# Interface edits in an antibody Fv designed against a minor capsid protein

## Starting design

The starting design was a 225-residue antibody Fv modelled against a minor capsid protein of bacterial origin. All structures and outcomes were computed, and none was confirmed by experiment.

Target sequence: MAKPMRRSLLIHTVEYLEYKGEDDSWGGSDNYAEPVKLERVRIEPKKTFVSNGNGDSVVMQTLLFHDAVHSTPITFKEKSKVIFNGKEMTVSKVSDFYDRSRLHHVEVALV

Starting heavy and light chains: VH: QVQLQQSGAELVKPGASVKLSCKASGYTFTVSLMNWVRQRPEQGLEWIGWIDPYNGDTQYNEKFKGKATLTTDTSSSTAYMQLSRLTSEDSAVYFCARYEATPGFAYWGQGTLVTVSA VL: DIVMTQSPATLSVTPGDRVSLSCRASQSIRYFLHWYQQKSHESPRLLIKYRKTLESGIPSRFSGSGSGSDFTLSINSVEPEDVGVYYCQNSINQRSTFGAGTKLELK

A model of the two together, with the target as the first chain:
């Protein structure tokens, strides 16, 4: 089993509001679950090279790192909200990283 | 275990400046915004602004721009607020308050009384 | 800035009463509404965050409701220890504004 991310790097706490979809019968108001606290995660800005039809560009993204061993257990869903220091961001991509057959950590792109 | 310990009461003359402190313990100082709130005698709460100890970014209530200046010293886990050109309208209790993960202020300092008197 | 309007300004109650405190925002703040209790000579205490989520350690007689621009704090059966001033707070876009408060007093 590969080593978990070091706990000393997992210093952030966020709130996560799961996207419940548009087919929820509650008309027009919140389409999100109640906030849950996620402890022992890591928030980082990251330069990302993005290729498109006209060439590469550089974008600044916020990434959330979630360790399968140390972080509050959760399954991330695209379009969900993450709140950090009062800033609300949207989950744009969820990338699972495995060590052989076991989930090692998750990287969550936030916009 | 999170504690916000504020500096002691201040008695100052009109036109002076004062620098208030808020020492944080029980958490990693740089992971949360530090907010400041004013409460004048027998009046409500007024948000002054916040500072991000990680990078020094600030946001101020427009009412307090030019009046309040927020800084931090990460080596001592201390947030500071300097109040300039004090008048009697600035006599108040000043609180520091911290987010945990959300804008709800779960942790508050005990408040610092500032009295501006001729 | 978003203006938060609380009513009534003062509410005189008898222990056991059910009470409701109103908070209205000048424009939608979605779920970014929080409630505080402040007792005499104390720092404010967070009661409810995100309009209805009860903070740890807060008695279940407190509840919150509403969304968008109209919010209510309810105390199902007032206790003498509930005397104090209650503030609502908007926090949308990392900017805070407080209502003027509702003073809850006995008799």
């Amino acid at each position: 089993m590969a080593k978990p991310m070091r706990r000393s790097l997992l210093i952030h706490t966020v709130e996560y509001l799961e996207y419940k979809g548009e087919d929820d019968s509650w008309g027009g108001s919140d389409n999100y679950a109640e906030p849950v606290k996620l402890e022992r995660v890591r928030i980082e800005p990251k330069k990302t090279f993005v290729s498109n039809g006209n060439g590469d560009s550089v974008v600044m993204q916020t990434l959330l790192f979630h360790d399968a061993v140390h972080s509050t257990p959760i399954t991330f869903k695209e379009k969900s909200k993450v709140i950090f220091n009062g800033k609300e961001m949207t989950v744009s991509k969820v990338s699972d990283f495995y060590d052989r057959s076991r989930l090692h950590h998750v990287e969550v792109a936030l916009v | 275990q999170v504690q916000l310990q504020q500096s002691g009461a201040e008695l100052v003359k009109p036109g002076a400046s004062v620098k208030l402190s808020c020492k944080a313990s029980g958490y990693t100082f740089t992971v949360s915004l530090m907010n400041w709130v004013r409460q004048r005698p027998e009046q409500g709460l007024e948000w002054i602004g916040w500072i991000d100890p990680y990078n020094g970014d600030t946001q101020y209530n427009e009412k307090f721009k030019g009046k309040a200046t927020l800084t931090t010293d990460t080596s001592s886990s201390t947030a500071y607020m300097q109040l300039s050109r004090l008048t009697s309208e600035d006599s108040a209790v000043y609180f520091c308050a911290r987010y945990e993960a959300t804008p709800g202020f779960a942790y508050w300092g005990q408040g610092t009384l500032v009295t501006v008197s001729a | 800035d978003i203006v938060m309007t609380q009513s009534p300004a003062t509410l005189s109650v008898t222990p056991g009463d059910r009470v409701s405190l109103s908070c209205r925002a000048s424009q939608s703040i979605r779920y970014f509404l929080h409630w505080y209790q402040q007792k005499s000579h104390e720092s404010p205490r967070l009661l409810i965050k995100y309009r209805k989520t009860l903070e740890s350690g807060i008695p279940s007689r407190f509840s919150g409701s509403g969304s968008g621009s109209d919010f209510t704090l309810s105390i199902n059966s007032v206790e003498p220890e509930d005397v104090g001033v209650y503030y609502c707070q908007n926090s949308i876009n990392q900017r805070s504004t407080f209502g003027a408060g509702t003073k809850l007093e006995l008799k």

Numbering is sequential along each chain, and binder residues are marked heavy or light.

The Fv sat across several target strands and adjoining loops. Heavy Val31, Leu33, Tyr99 and Pro103 and light Gln94 gathered around the target's Asn85–Gly86 loop, while heavy Glu100 paired with target Lys37. Light Arg30, Lys49, Arg51 and Lys52 formed salt bridges with target Glu88, Glu15, Asp30 and Glu34, respectively. Each variant was compared with the template, the best design up to that point, which was initially the starting design.

## Light Q94H

Light Q94H was judged strongly destabilizing for predicted binding. In CDR-L3, light Gln94 had hydrogen-bonded to the backbone of target Asn85 and rested against Gly86 and Lys87. The variant had no reliable bound structure, perhaps because a rigid ring could not reproduce the reach of the flexible amide.

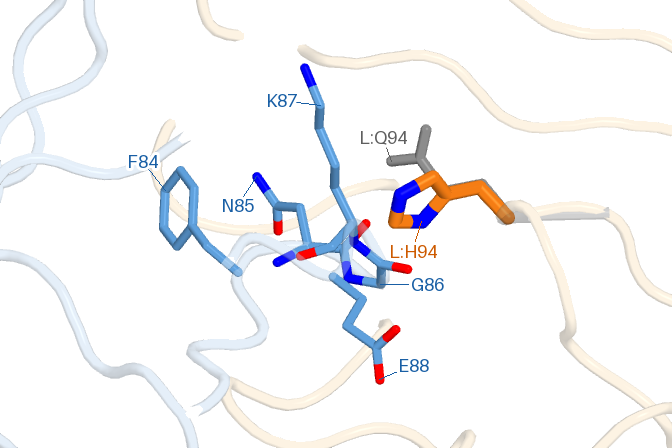
Light Q94H is overlaid on the template pose near target Asn85, Gly86 and Lys87, with the old side chain gray, the new one orange and target residues blue. Dashes in these pictures mark polar contacts in a single prediction; the text goes by what most predictions agree on, which may be fewer bonds.

## Heavy Y99F and T102A, light R30I and R51S

Heavy Y99F and T102A with light R30I and R51S were predicted to reduce affinity sharply. Heavy Tyr99 had lain against target Asn85 and Gly86, and heavy Thr102 against Glu15. No dependable pose remained. Removing the light arginines that paired with target Glu88 and Asp30 was a plausible cause, although no edit was isolated.

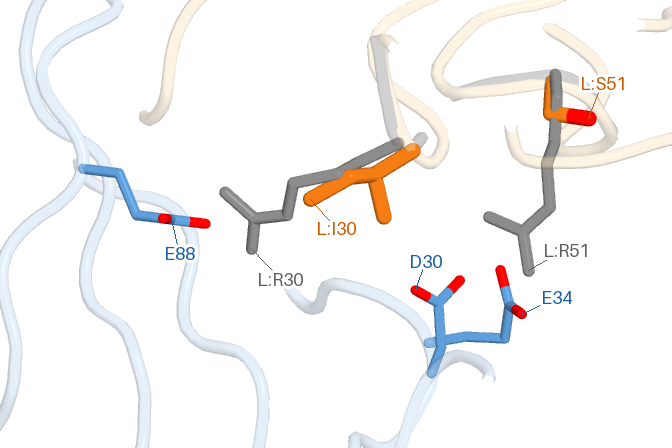
Light R30I and R51S are overlaid on the template pose near target Asp30, Glu34 and Glu88.

## Heavy P103I, light Y31W

With heavy P103I and light Y31W, the Fv was expected to grip the target far worse. Heavy Pro103 had contacted target Ile83 and Gly86, while light Tyr31 met Leu17 and hydrogen-bonded to Glu88. The variant could not be placed with confidence. Both replacements were bulkier and tryptophan lacks the hydroxyl, so either might have been responsible.

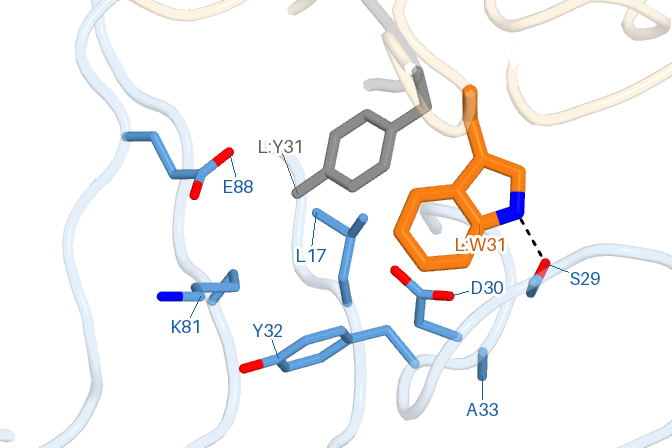
Light Y31W is shown near target Leu17, Tyr32 and Glu88.

## Heavy T102N and P103N, light R30H and R51Y

Heavy T102N and P103N with light R30H and R51Y appeared highly detrimental to predicted binding. The asparagines replaced CDR-H3 residues that had touched target Glu15, Ile83 and Gly86, and the pose became uncertain. Mostly neutral histidine and uncharged tyrosine were probably poor substitutes for the arginines facing target Glu88 and Asp30, but the heavy edits may also have contributed.

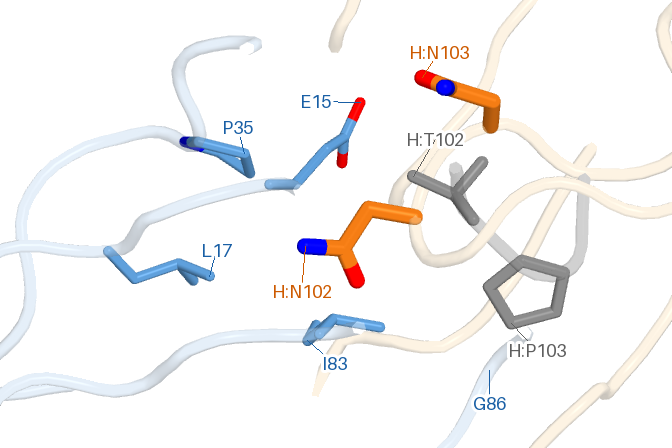
Heavy T102N and P103N are overlaid on the template pose near target Glu15, Ile83 and Gly86.

## Heavy L33W

Where heavy L33W was made, predicted affinity fell. Tryptophan kept this CDR-H1 position's packing and backbone hydrogen bond with target Asn85. However, light Tyr50 lost its hydrogen bond to target Glu15, and light Gln94 its bond to the Asn85 backbone. The large ring may have shifted how the Fv sat.

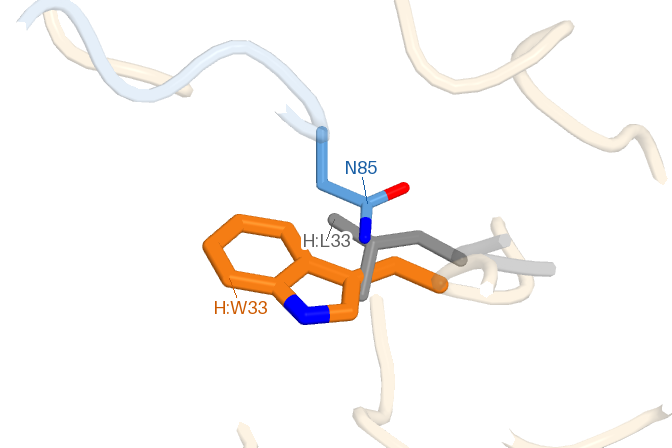
Heavy L33W is shown beside target Asn85.

## Heavy L33M and Y99D

Against the template, heavy L33M with Y99D was computed to bind far more weakly. Both original side chains had leaned on target Asn85, and no credible pose replaced that arrangement. Methionine is a mild change from leucine, which made a charge beside the target loop the likelier, though unproven, problem.

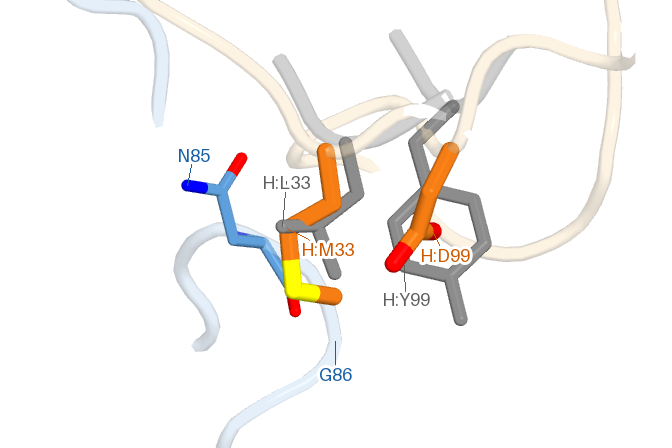
Heavy L33M and Y99D are shown near target Asn85 and Gly86.

## Heavy L33W and Y99K

Heavy L33W with Y99K was judged strongly destabilizing for predicted binding. The template's contacts with target Asn85 and Gly86 gave way to an uncertain pose. Since L33W alone had cost less, lysine apparently added to the damage, at least alongside tryptophan.

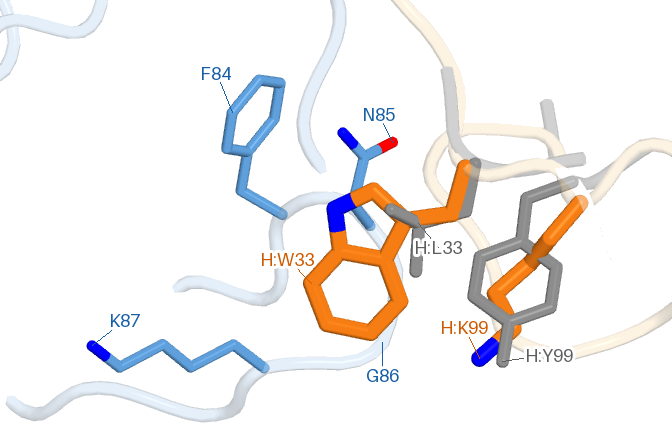
Heavy Y99K and L33W are shown near target Phe84 through Lys87.

## Heavy A101G

Heavy A101G was predicted to be affinity-neutral. This CDR-H3 position exchanged packing on target Thr13 for a main-chain hydrogen bond with Asn85, and light Arg51 gained a salt bridge to target Glu34. Gains and losses may have balanced, and the template kept alanine.

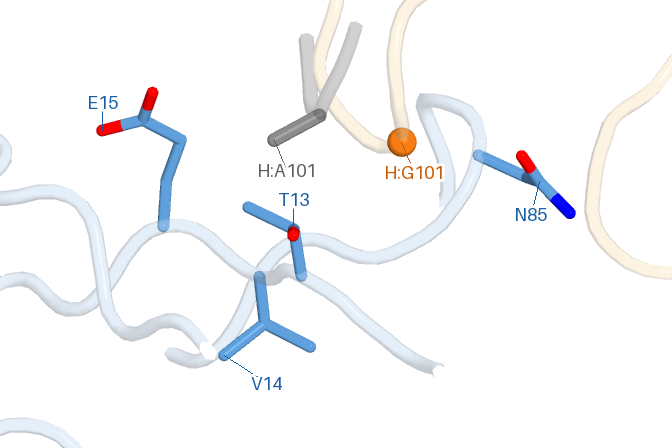
Heavy A101G is shown near target Thr13, Glu15 and Asn85.

## Heavy S32G and Y99V, light Y31D and K52Q

With heavy S32G and Y99V and light Y31D and K52Q, the modelled grip was far worse. Heavy Ser32 had only grazed target Asn85, where heavy Tyr99 also packed. No trustworthy pose emerged. Light Asp31 would have put a negative charge near target Glu88, and light Gln52 could not keep the salt bridge to Glu34, offering two possible explanations.

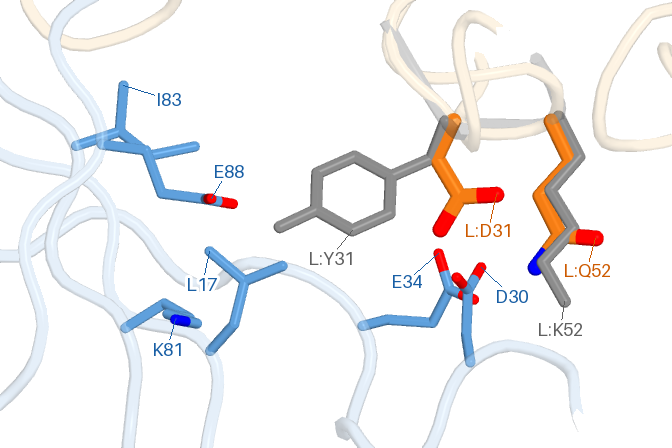
Light Y31D and K52Q are overlaid on the template pose near target Leu17, Glu34 and Glu88.

## Heavy Y99A

Heavy Y99A appeared inconsequential for predicted binding. Alanine made no lasting target contact in place of the ring's packing on Asn85 and Gly86, and heavy Val31 lost its backbone hydrogen bond to target Asn85. The ring thus seemed dispensable, so its absence alone was unlikely to explain the earlier losses. The template kept tyrosine.

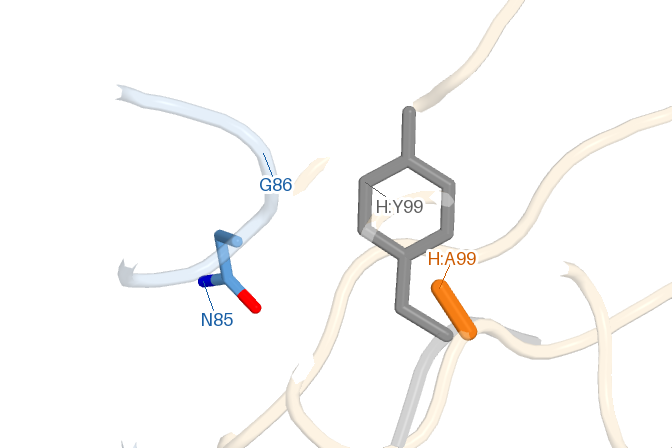
Heavy Y99A is shown near target Asn85 and Gly86.

## Heavy V31G and T102G

Where heavy V31G and T102G were made, predicted affinity climbed, and this variant became the template. Heavy Val31 had packed on target Ile11 and His12, and heavy Thr102 on Glu15, whereas the glycines only brushed the surface. Heavy Thr28 now reached target Ile11 and heavy Glu100 packed on Lys37, although heavy Pro103 eased off Gly86. Removing two branched side chains may have let the loops settle, but the edits were not tested separately.

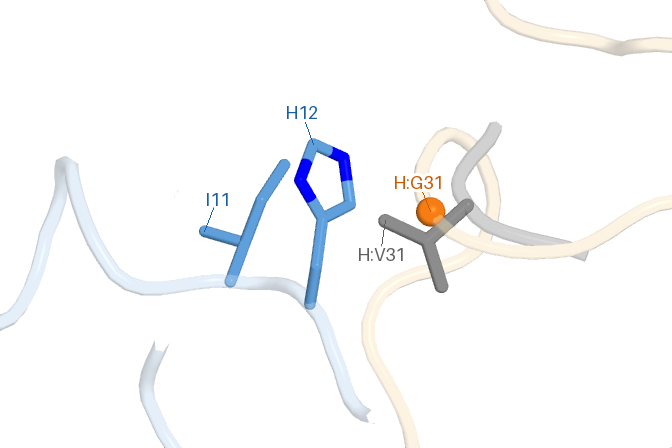
Heavy V31G is shown near target Ile11 and His12.

## Light Q94Y

Relative to the new template, light Q94Y was predicted to bind far more weakly. The glutamine that bonded to the backbone of target Asn85 was gone, and no convincing pose was found. Together with the histidine result, this suggested that the site beside target Gly86 and Lys87 suited a slender amide better than a ring.

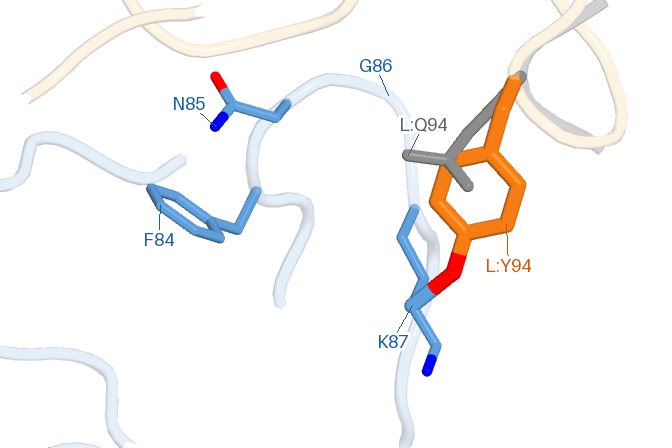
Light Q94Y is shown near target Asn85, Gly86 and Lys87.

## Heavy A101G with heavy Gly31 and Gly102

In this background, heavy A101G was judged stabilizing for predicted binding and was carried forward. Alanine's packing on target Thr13, Val14 and Glu15 gave way to main-chain hydrogen bonds with Asn85 and Gly86. The gain came even though light Phe32 left target Ile83 and heavy Glu100 approached the like-charged target Glu39. Since the same edit had earlier been neutral, the neighbouring glycine may have helped the loop use its added flexibility.

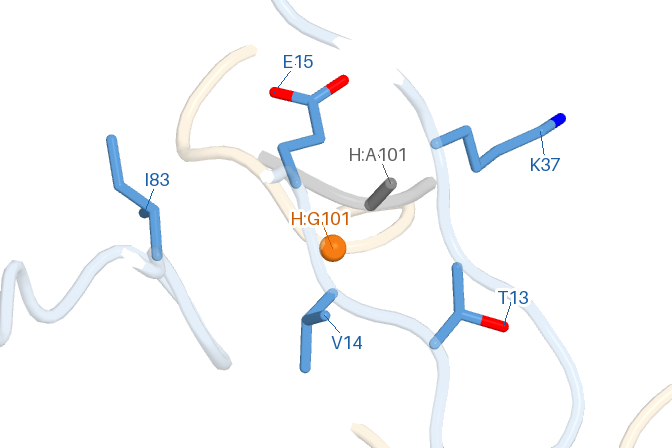
Heavy A101G is shown near target Thr13, Val14 and Glu15.

## Heavy G101S, light Y31I, F32D and Q94L

Heavy G101S with light Y31I, F32D and Q94L was predicted to cut affinity severely, and the pose was unresolved. Heavy Gly101 had bonded to the target's Asn85–Gly86 backbone. The light edits removed side chains that hydrogen-bonded to target Glu88 and Asn85, and put a carboxylate where phenylalanine had rested on Glu88. Any of these could have mattered.

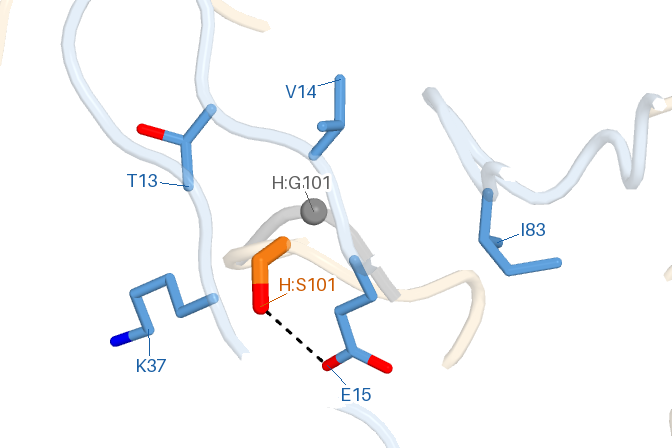
Heavy G101S is shown near target Thr13, Glu15 and Lys37.

## Heavy G31Y and L33T

With heavy G31Y and L33T, the Fv was expected to hold the target far less well. Heavy Gly31 had skimmed target Ile11 and His12, while heavy Leu33 engaged Asn85. The variant's placement was unreliable. Tyrosine may have crowded the surface, although threonine could not be excluded as the cause.

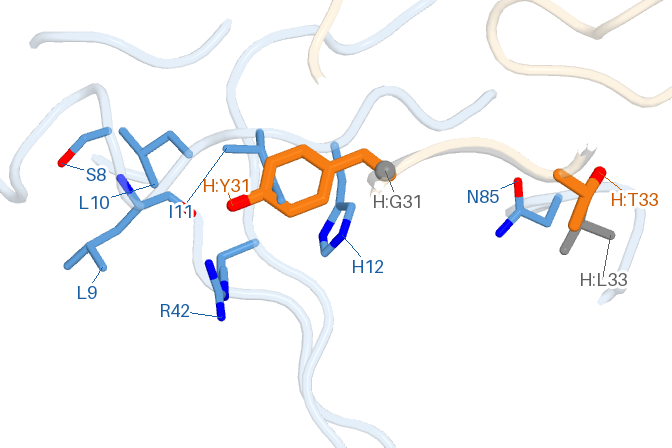
Heavy G31Y and L33T are overlaid on the template pose near target Ile11, His12 and Asn85.

## Heavy G101S, light K52E

Heavy G101S with light K52E appeared highly detrimental to predicted binding. Serine exchanged glycine's backbone bonds to target Asn85 and Gly86 for hydrogen bonds with Glu15 and packing on Glu15 and Lys37. Light Glu52 lost the salt bridge to target Glu34 and found no steady partner. Charge reversal facing an acidic patch was a likely cost, but serine's share was unknown.

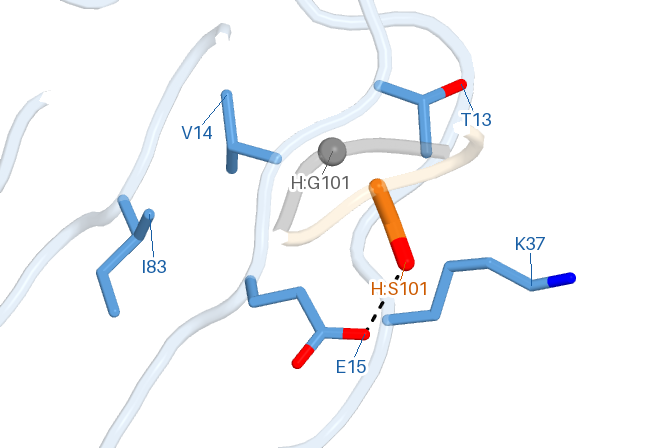
Heavy G101S is shown near target Val14, Glu15 and Lys37.

## Heavy T28V, L33N, E100D and P103S

Where heavy T28V, L33N, E100D and P103S were combined, predicted affinity rose, and the variant became the template. Heavy Val28 kept the contact with target Ile11, and heavy Asn33 added a side-chain hydrogen bond to the existing contacts with Asn85. The shorter heavy Asp100 retained the salt bridge to target Lys37 without lying close to Glu39. Heavy Ser103 packed on target Gly86, which proline had hardly reached in the preceding template.

Heavy Gly101 lost its bonds to the target loop, but heavy Gly102 gained one to Gly86. Light Phe32 regained target Ile83, and light Lys49 packed on Glu15. Better polar pairing plausibly helped, though no single edit could be credited.

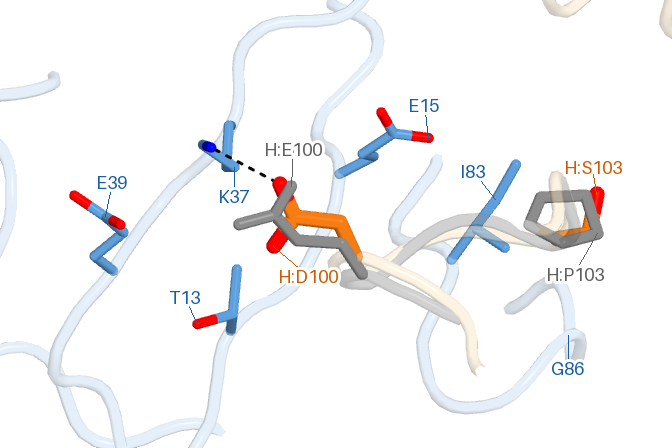
Heavy E100D and P103S are shown near target Lys37, Glu39 and Gly86.

## Heavy G31S, S32K and G102L, light R51K

Compared with the template, heavy G31S, S32K and G102L with light R51K gave far weaker predicted binding. Heavy Ser31 packed on target Ile11, while heavy Lys32 remained peripheral. Heavy Leu102 met target Glu15 but gave up the backbone bond to Gly86, and packing by heavy Asp100, heavy Ser103 and light Lys49 was lost. Light Lys51 did not keep the salt bridge to target Asp30 despite its charge. Crowding in CDR-H3 and the missing salt bridge could both have contributed.

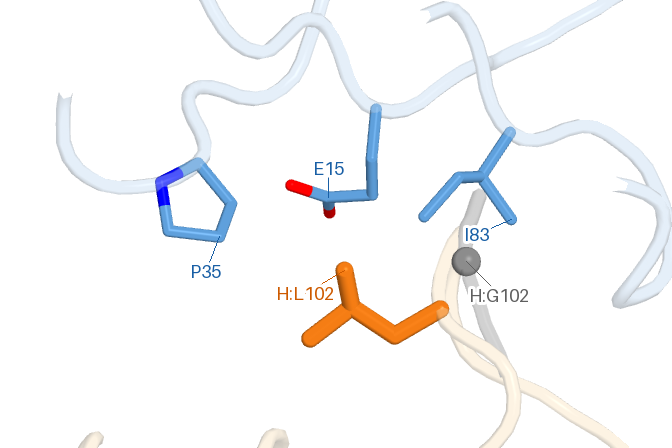
Heavy G102L is shown near target Glu15, Pro35 and Ile83.

## Final design

The best design carried heavy T28V, V31G, L33N, E100D, A101G, T102G and P103S, with the light chain unchanged.

Final sequences: VH: QVQLQQSGAELVKPGASVKLSCKASGYVFTGSNMNWVRQRPEQGLEWIGWIDPYNGDTQYNEKFKGKATLTTDTSSSTAYMQLSRLTSEDSAVYFCARYDGGSGFAYWGQGTLVTVSA VL: DIVMTQSPATLSVTPGDRVSLSCRASQSIRYFLHWYQQKSHESPRLLIKYRKTLESGIPSRFSGSGSGSDFTLSINSVEPEDVGVYYCQNSINQRSTFGAGTKLELK

It had a confidently modelled interface and was predicted to bind far better than the starting design. In this structure, heavy Gly101 bonded to the backbone of target Glu15, and light Lys52 paired with target Asp30.

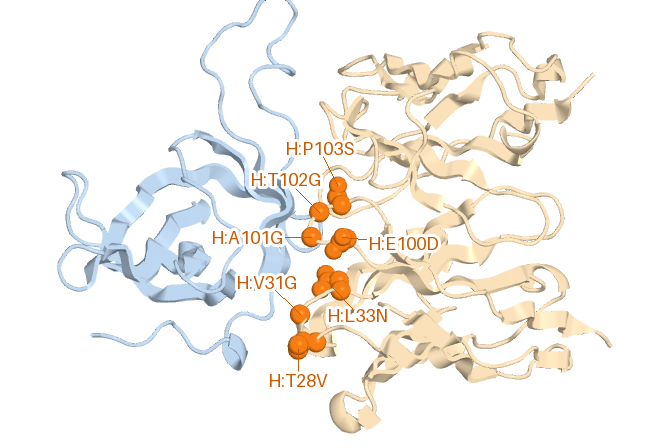
The final complex is shown with the target pale blue, the binder pale orange and side chains that differ from the start as orange spheres.

## What the target wants from a binder

The predictions favored close polar contact with the target's Asn85–Gly86 loop, through amides at light 94 and heavy 33 and a small, flexible Gly-Gly-Ser stretch at heavy 101–103. They also favored glycine at heavy 31, valine at heavy 28 against target Ile11, and a short acid at heavy 100 against target Lys37. Most of these preferences came from combined edits. The ring at heavy 99 appeared optional in the starting design.

On the light chain, the best predictions kept basic residues at 30, 49, 51 and 52 facing the target's acidic side chains. They also kept tyrosines at 31 and 50 to hydrogen-bond with target Glu88 and Glu15, and phenylalanine at 32 against Ile83.

Single edits argued against rings at light 94 and tryptophan at heavy 33. Less directly, the predictions disfavored bulk at heavy 31 and 102, charge at heavy 99, acids near target Glu34 or Glu88, and loss of the light-chain salt bridges.